The target is the DUF2147 domain-containing protein from Pseudomonadota, and the binder is a 66-residue minibinder.

Target sequence: MRAIQTFALLAAILPSLALAQASPVGRWKTIDDETGKVKSIVEITESGGKLRGQVVEILQSDRGPNPTCDKCKGANKDKPIKGMTILWDLVQGGDGWEGGTILDPAKGKTYRSKAKLIDANRLGVSGCVAFICREQVWVRE
Starting binder sequence: DNYPSKEQIEKLKVIVKALIPMVERMLKKAEEGQEDPIAKALGFTPETLREMLKILKDMLDLLSPN

The predicted pose of the binder on its target:
């Protein structure tokens, strides 16, 4: 009786610890590499095993408070950057998330993307062309 | 996971900036019915040159600050 109750308590604790694992899901500050200031807030959600990131706030803009993607093509052309999906199709693989796409709305260009949690509050988000990648660090809000 | 340093990024930008006009010149010659000797020696077709030019321009934008 006591041994069974002891195992049940340990079993309940173990699943709770697994659920506390850090995840890319949530709200992230994007940082201007030149100034160190927060440019925007991106919300990452997960559906069907895939991550998706949407700009939910603009905090710094050289083009006023409601910038548009003037250099985008297709459906995003001239659309507000606030509300825009800029990260999609990342799937878990390797030591992080890979196989996705990231849109740079300032340049209207997309790149192959991968992402990796550096720690619970820092997300390394990369855009790649061929075998050259550049990482930006997003900071959890 | 070995991303280039800031210093390596600046060197890459210099190289990419130098290559773009060279590839543009090769492509312009090919479109005018002429073949650049370097492009011929390396086996570059007009389609390959267009692909190279797109990749180089995308790299420059990736490596440049927003």
């Amino acid at each position: 009786m006591r041994a069974i109750q002891t195992f049940a308590l340990l079993a309940a604790i173990l699943p709770s610890l697994a659920l506390a694992q850090a995840s890319p899901v949530g709200r992230w500050k994007t940082i201007d590499d030149e100034t160190g200031k927060v440019k925007s807030i991106v919300e990452i959600t997960e559906s069907g095993g895939k991550l998706r990131g949407q700009v939910v706030e603009i905090l710094q803009s050289d083009r006023g408070p409601n910038p548009t993607c003037d250099k985008c093509k297709g459906a995003n052309k001239d659309k507000p950057i606030k509300g825009m999906t800029i990260l999609w199709d990342l799937v878990q693989g390797g030591d992080g998330w890979e196989g996705g796409t990231i849109l740079d709305p300032a340049k209207g260009k997309t790149y192959r993307s991968k992402a990796k949690l550096i720690d619970a509050n820092r997300l390394g988000v990369s855009g790649c062309v061929a075998f050259i990648c550049r990482e930006q660090v997003w900071v959890r809000e | 996971d070995n991303y280039p340093s800031k210093e390596q990024i600046e060197k890459l930008k210099v190289i990419v900036k130098a290559l773009i006009p060279m590839v543009e010149r090769m492509l312009k010659k090919a479109e005018e019915g002429q073949e650049d000797p370097i492009a011929k020696a390396l086996g570059f077709t007009p389609e390959t040159l267009r692909e190279m030019l797109k990749i180089l321009k995308d790299m420059l934008d990736l490596l440049s600050p927003n």

Both the structures and the effects on binding described here are computed, from how a structure prediction model judges the interface, and none of them has been measured.

The first variant carries three replacements in the binder: D1Q and Y3I in the loop at the start of the chain, and M59F in the third helix. Predicted affinity decreases. In the starting design, D1 makes only slight contact with the target's K114, Y3 packs against K114, C133 and E135 and hydrogen-bonds to S126, and M59 packs against V129 and I132. The model finds no reliable placement for the variant, so its new contacts can't be read. Losing D1's negative charge near a lysine may be part of the cost, but with three replacements made together, none can be singled out. The starting design remains the running best.

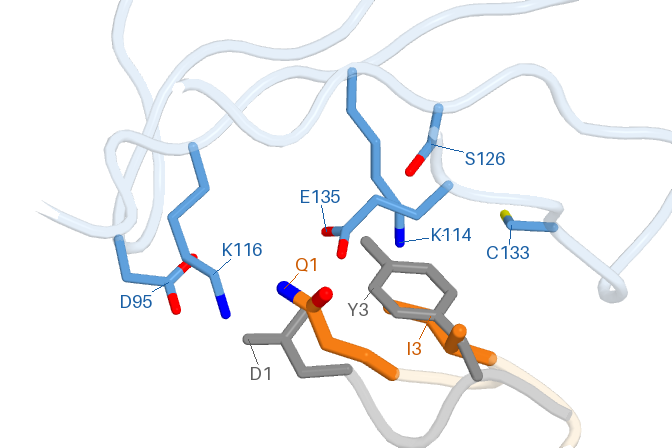
Close-up of Y3I and D1Q, with the old side chains in gray, the new ones in orange and the target's residues, including K114, S126, C133 and E135, in blue. These views use one predicted model apiece and draw its polar contacts as dashes; the text follows the consensus of the predictions, so the two can differ.

The next variant combines D58L and L62W, both in the third helix, with P65H in the loop at the end of the chain. Predicted affinity decreases sharply. Before the change, D58 forms a salt bridge with the target's K109 and packs on V129. L62 lies against Y111, G127, C128, V129 and R134, while its backbone hydrogen-bonds to Y111 and R134. P65 packs on E34, with a backbone hydrogen bond to K107. Again, no dependable pose comes out for the variant. Leucine can't pair with K109 as aspartate does, which probably hurts, though the share of each replacement is unknown. The starting design stays in place.

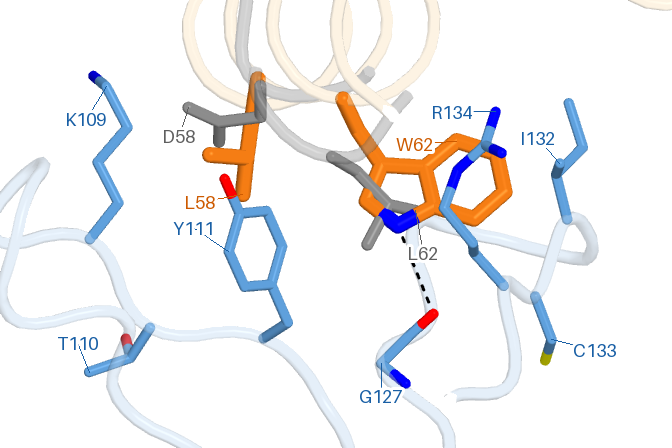
Close-up of L62W and D58L, with target residues including K109, Y111, G127, C133 and R134.

Then come N2I and P4L in the opening loop, together with M59Q in the third helix. Predicted affinity increases, and this variant becomes the running best, so all three replacements are carried forward. N2 has no lasting contact with the target beforehand; I2 packs on F131 and shares backbone hydrogen bonds with F131 and C133. L4 makes light contact with I132 and C133, where P4 only grazes C133. Q59 still packs on V129 and adds a side-chain hydrogen bond to that residue's backbone, but gives up M59's packing on I132. Nearby, D1 gains a salt bridge with R112, while Y3 loses its hydrogen bond to S126. A greasy side chain at position 2 plausibly suits F131, but the three replacements aren't separated, so the gain belongs to the set.

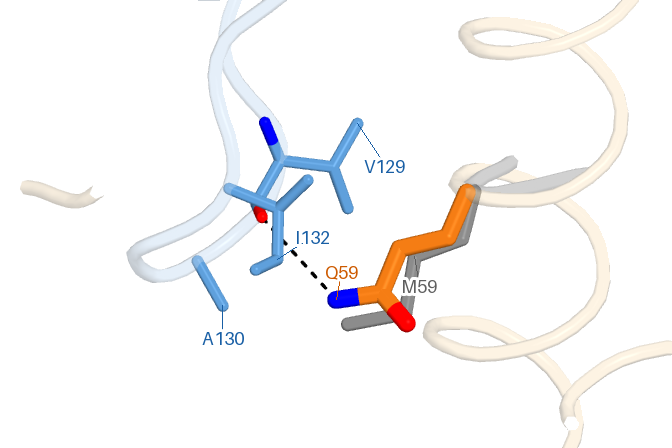
Close-up of M59Q, with the target's V129, A130 and I132.

Y3L is a single replacement in the opening loop. Predicted affinity is essentially unchanged. In the running best, Y3 packs on the target's C133; L3 packs on C133, R134 and E135, and D1 next door now packs on K114. The wider contact brings no predicted benefit. Perhaps a greasy side chain gains little beside charged residues such as R134 and E135. Y3 is kept.

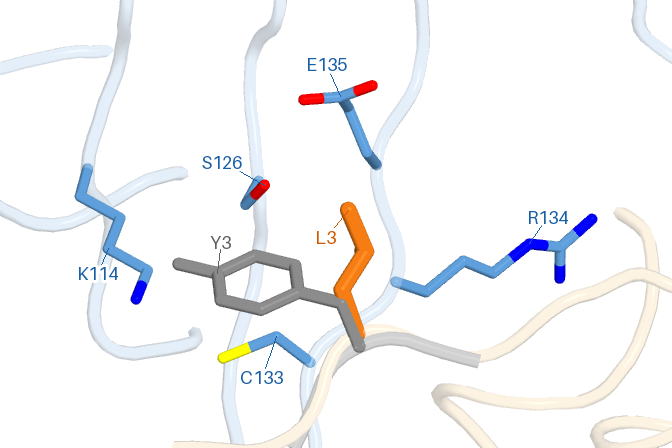
Close-up of Y3L, with the target's K114, S126, C133, R134 and E135.

L62S puts a serine in the middle of the third helix's contact surface. Predicted affinity decreases sharply. L62 packs across the target's Y111, G127, C128, V129 and R134, and its backbone hydrogen-bonds to Y111 and R134. With S62, the model no longer gives a trustworthy pose. The likely reason is that serine is too small and too polar to replace leucine's greasy contact. L62 stays.

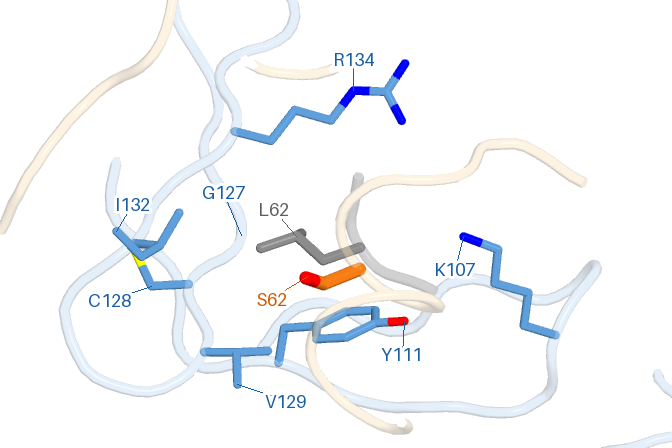
Close-up of L62S, with target residues including Y111, G127, C128, V129 and R134.

Y3T returns to the opening loop, with threonine in place of tyrosine. Predicted affinity increases, and Y3T joins the running best. T3 itself does little, making only slight contact with the target's C133 and E135, where Y3 packed on C133. The gains are in its neighbors: D1 now packs on K114, and L4 packs on I132 and shares a backbone hydrogen bond with C133. One reading is that a smaller side chain at position 3 lets the residues on either side settle better against the target.

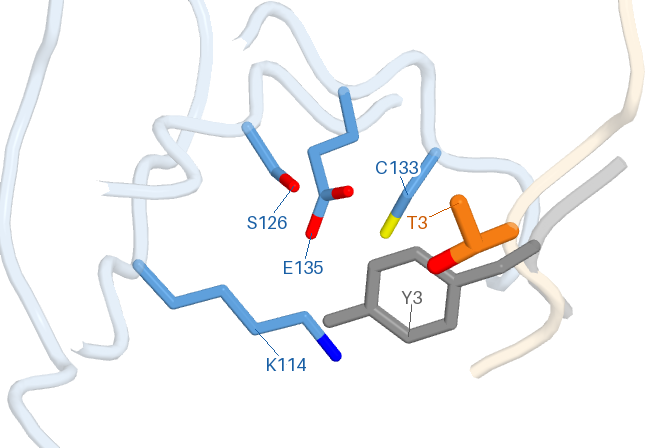
Close-up of Y3T, with the target's K114, S126, C133 and E135.

D1S changes the first residue of the binder. Predicted affinity decreases. D1 forms salt bridges with the target's R112 and K114 and packs on K114 and C133. S1 has only light contact with D95 and K116. The loop around it suffers too, as I2 loses its packing on F131 and L4 loses both its packing on I132 and its backbone hydrogen bond with C133. L62 picks up packing on I132 and C133, but this doesn't make up the difference. Serine has no charge to offer two basic residues, which probably explains the loss. D1 is retained.

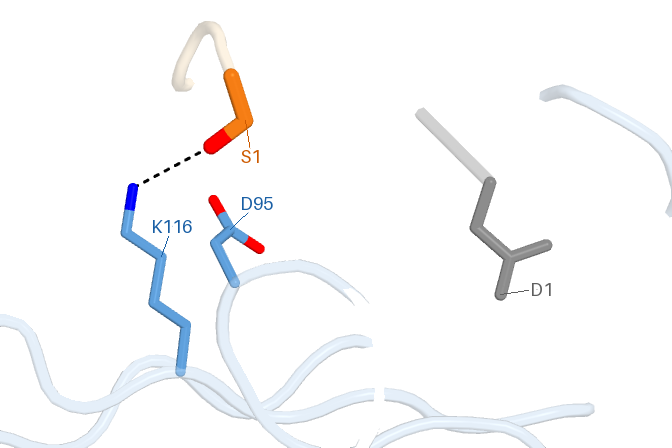
Close-up of D1S, with the old binder laid onto the new pose and the target's D95 and K116 drawn.

E47D shortens an acidic side chain in the third helix while keeping its charge. Predicted affinity is essentially unchanged. Neither E47 nor D47 has any lasting contact with the target, so a neutral result is what one would expect. The running best keeps E47.

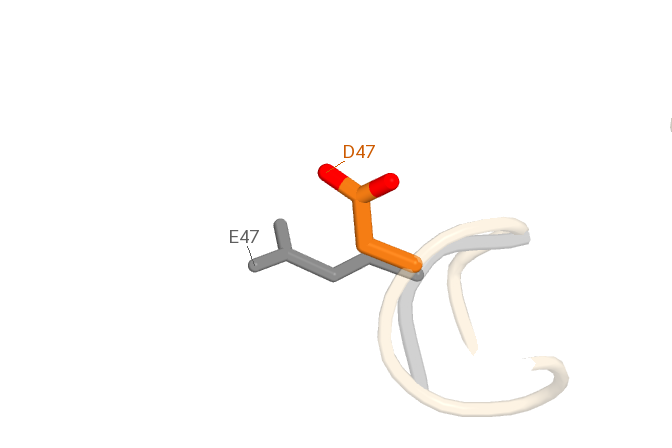
Close-up of E47D, where no target residue is close enough to be drawn.

I55W places a large aromatic residue in the third helix. Predicted affinity decreases sharply. I55 only brushes the target's V129 and A130, whereas W55 packs on V129. Elsewhere, D61 gains packing on K107, P65 gains packing on E34 and a backbone hydrogen bond to K107, and N66 loses its packing on A106. On contacts alone the variant looks no poorer, so they don't explain the drop. Tryptophan's bulk is a possible culprit, but that is a guess. I55 remains.

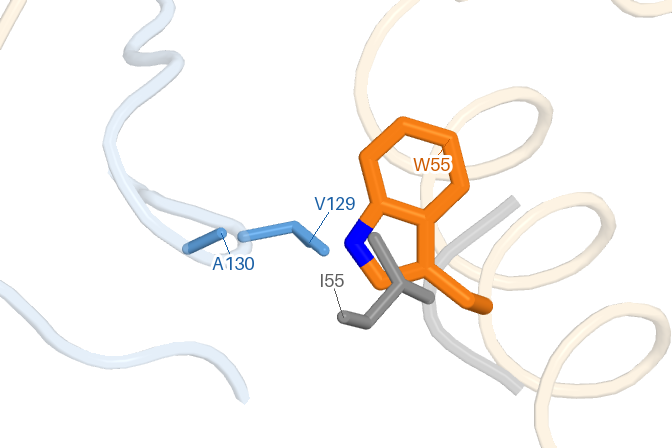
Close-up of I55W, with the target's V129 and A130.

L62F goes back to the central leucine of the third helix. Predicted affinity decreases sharply. F62 keeps all of L62's packing on the target and adds I132 and C133, but its backbone hydrogen bond to Y111 is gone, leaving only the one to R134. L12 also loses its packing on I132, and D58 its packing on V129. A larger, flat ring probably fits this spot less well than leucine and disturbs what surrounds it. More contact at one residue is not the same as a better interface. L62 is kept.

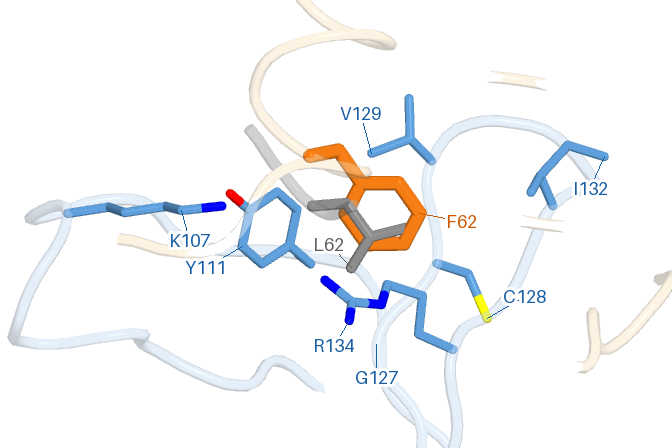
Close-up of L62F, with target residues including Y111, G127, C128, V129, I132 and R134.

I55V trims the side chain at position 55 slightly. Predicted affinity is essentially unchanged. I55 has slight contact with the target's V129 and A130, and V55 keeps only the touch on V129. Valine is close to isoleucine in size and greasiness, and the contact was marginal to begin with, so little seems to be at stake. The running best does not change.

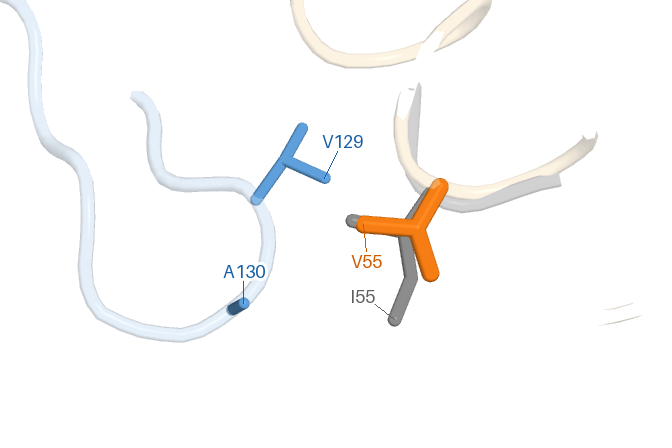
Close-up of I55V, with the target's V129 and A130.

The next variant joins D1L in the opening loop, I9Y in the first helix and L62W in the third helix. Predicted affinity decreases sharply. In the running best, D1 holds its salt bridges with the target's R112 and K114, I9 packs on R134, and L62 covers its patch from Y111 to R134. The model offers no dependable pose for the variant. Leucine at position 1 removes the charge that faces two basic residues, a likely cost, but the separate effects of the three replacements can't be told apart. None is carried forward.

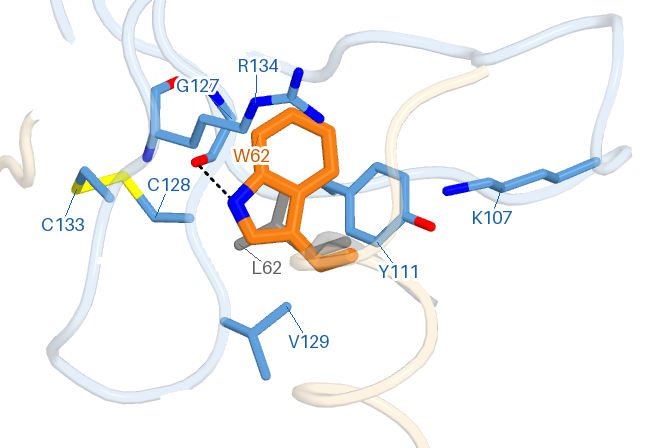
Close-up of L62W, with target residues including Y111, G127, C128, V129 and R134.

I55T makes position 55 more polar without making it larger. Predicted affinity is essentially unchanged. T55 touches the target's V129 and A130 as lightly as I55 does. So slight a contact probably asks little of the side chain's polarity. I55 stays.

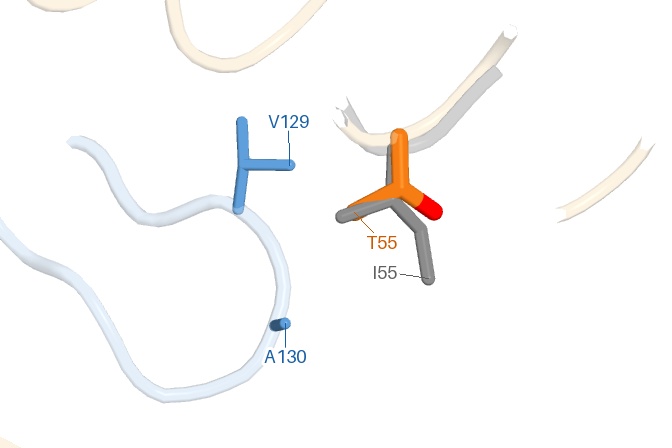
Close-up of I55T, with the target's V129 and A130.

D1N swaps the first aspartate for its uncharged near-twin. Predicted affinity decreases sharply. N1 still packs on the target's C133, but the salt bridges with R112 and K114 and the packing on K114 disappear. I2 again loses F131, and L4 again loses I132 and its backbone hydrogen bond with C133. New packing by T3 on E135, L62 on I132 and P65 on E34 doesn't compensate. Because asparagine is almost the same size as aspartate, the missing negative charge is the likeliest explanation. D1 stays.

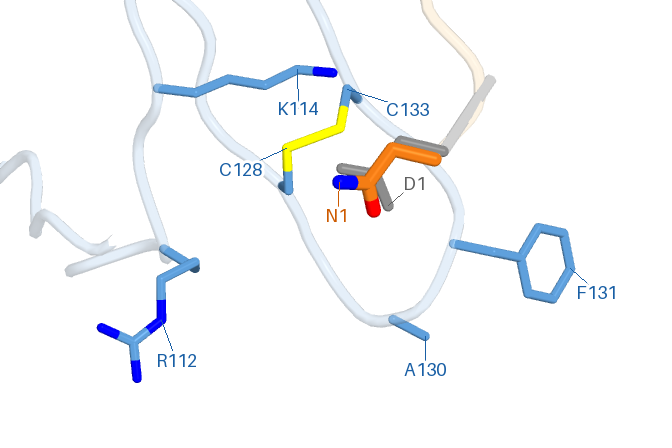
Close-up of D1N, with target residues including R112, K114, F131 and C133.

D58F replaces an acidic residue in the third helix with an aromatic one. Predicted affinity decreases. D58 packs on the target's V129 in the running best, close to K109, its salt-bridge partner in the starting design. F58 packs on both K109 and V129. It touches more, yet it can't offer a negative charge to the lysine, which may be why the variant falls behind. D58 is kept.

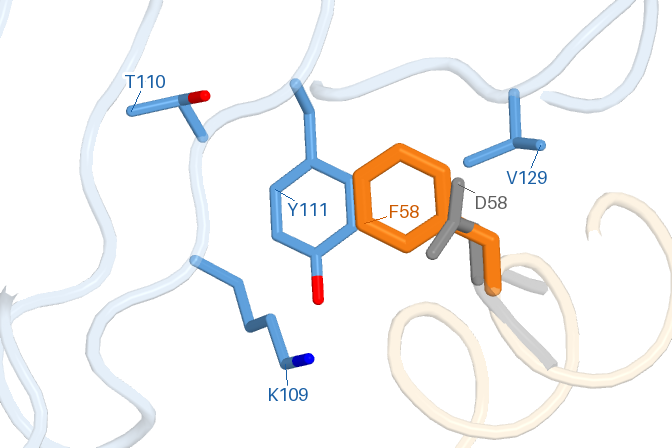
Close-up of D58F, with the target's K109, T110, Y111 and V129.

L63D introduces a negative charge near the end of the third helix. Predicted affinity decreases sharply. D63 gains a salt bridge with the target's K107 but also sits close to D104, which carries the same charge. The backbone hydrogen bonds from positions 62 and 63 to R134 are lost, as is the packing of I9 on R134 and of L12 on I132. K6 gains a salt bridge with E34, D61 a backbone hydrogen bond to Y111, and L62 packing on I132, without rescuing the variant. Repulsion from D104 probably offsets much of what K107 gives. L63 remains.

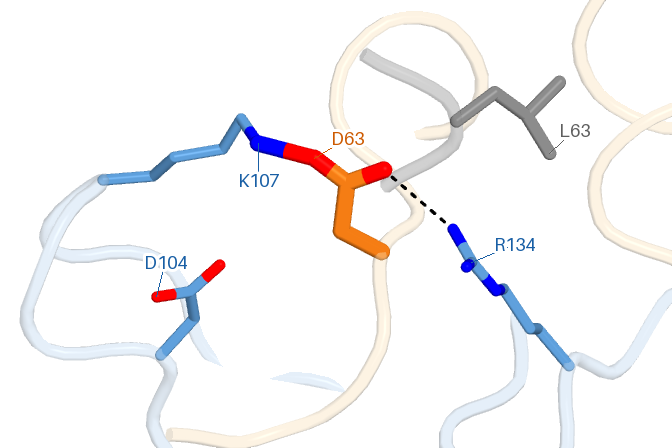
Close-up of L63D, with the old binder laid onto the new pose and the target's D104, K107 and R134 drawn.

L12Y enlarges a residue in the first helix. Predicted affinity increases, and L12Y is carried forward into a new running best. L12 already packs on the target's I132, and Y12 does the same, while L63 now packs on I132 as well. Tyrosine's larger aromatic side chain may simply give the greasy I132 a better partner, though the listed contacts change very little.

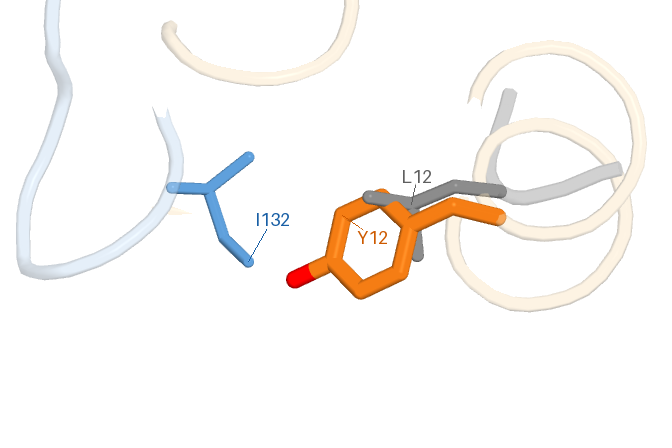
Close-up of L12Y, with the target's I132.

The last variant combines I9R in the first helix, T45N in a loop and S64T in the closing loop. Predicted affinity is essentially unchanged. R9 forms a salt bridge with the target's D33 and still packs on R134, but the two arginines bring like charges close together. Position 45 has no lasting contact before or after. T64 keeps the backbone hydrogen bond to K107 and loses the one to R134. K6 gains a salt bridge with E34, and L62 packs on C133. The attraction to D33 and the repulsion from R134 may roughly cancel, but the three replacements aren't separated. None is adopted.

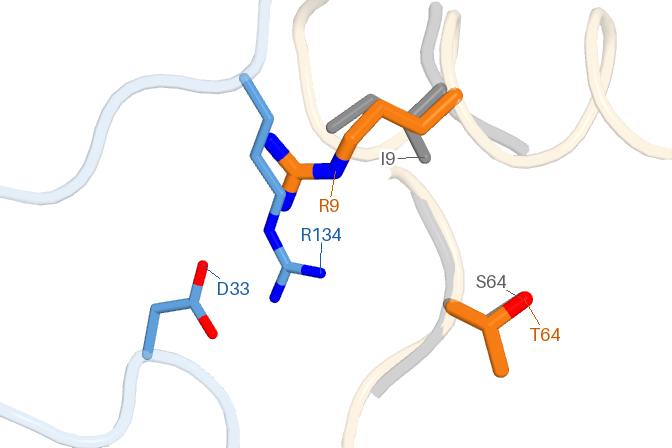
Close-up of I9R and S64T, with the target's D33 and R134.

The overall best is therefore the L12Y variant, which carries N2I, Y3T, P4L, L12Y and M59Q. Its predicted affinity is much higher than that of the starting design.

Final binder sequence: DITLSKEQIEKYKVIVKALIPMVERMLKKAEEGQEDPIAKALGFTPETLREMLKILKDQLDLLSPN

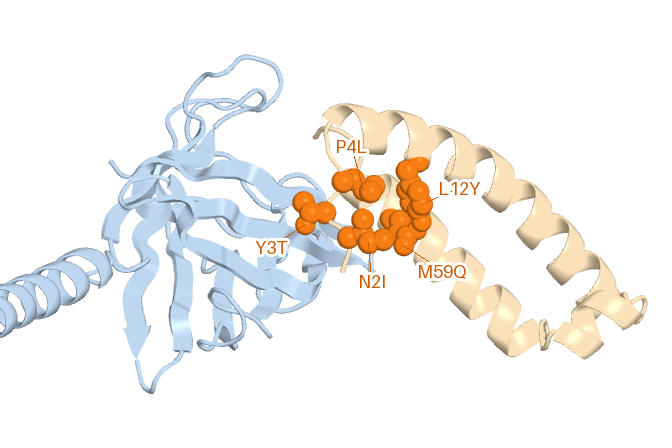
The whole final complex, with the target in pale blue, the binder in pale orange and the side chains that differ from the start shown as orange spheres.

Taken together, the predictions favor a binder that meets this target with acids at its basic residues and well-fitted greasy side chains between them. Position 1 needs a negative charge facing R112 and K114: both uncharged replacements made there alone lower predicted affinity, even the near-identical asparagine. Position 58 also favors aspartate, near K109, over phenylalanine. Position 62 is the most demanding greasy site. It wants leucine, since serine and phenylalanine each cost a great deal on their own, and tryptophan appears only in combinations that fail. Position 63 should stay greasy rather than acidic, with D104 close by.

At position 12, tyrosine is favored over leucine against I132. At position 3, threonine does better than tyrosine, while leucine merely matches tyrosine, so a small side chain that leaves room for its neighbors seems the safer choice. Isoleucine at 2, leucine at 4 and glutamine at 59 come as a successful set, and their individual worth remains open. Position 55 accepts isoleucine, valine or threonine but not tryptophan. What the predictions advise against is removing the acids that face basic residues, and adding bulk just to touch more of the target: at positions 55, 58 and 62, larger aromatics gain packing and still lose predicted affinity.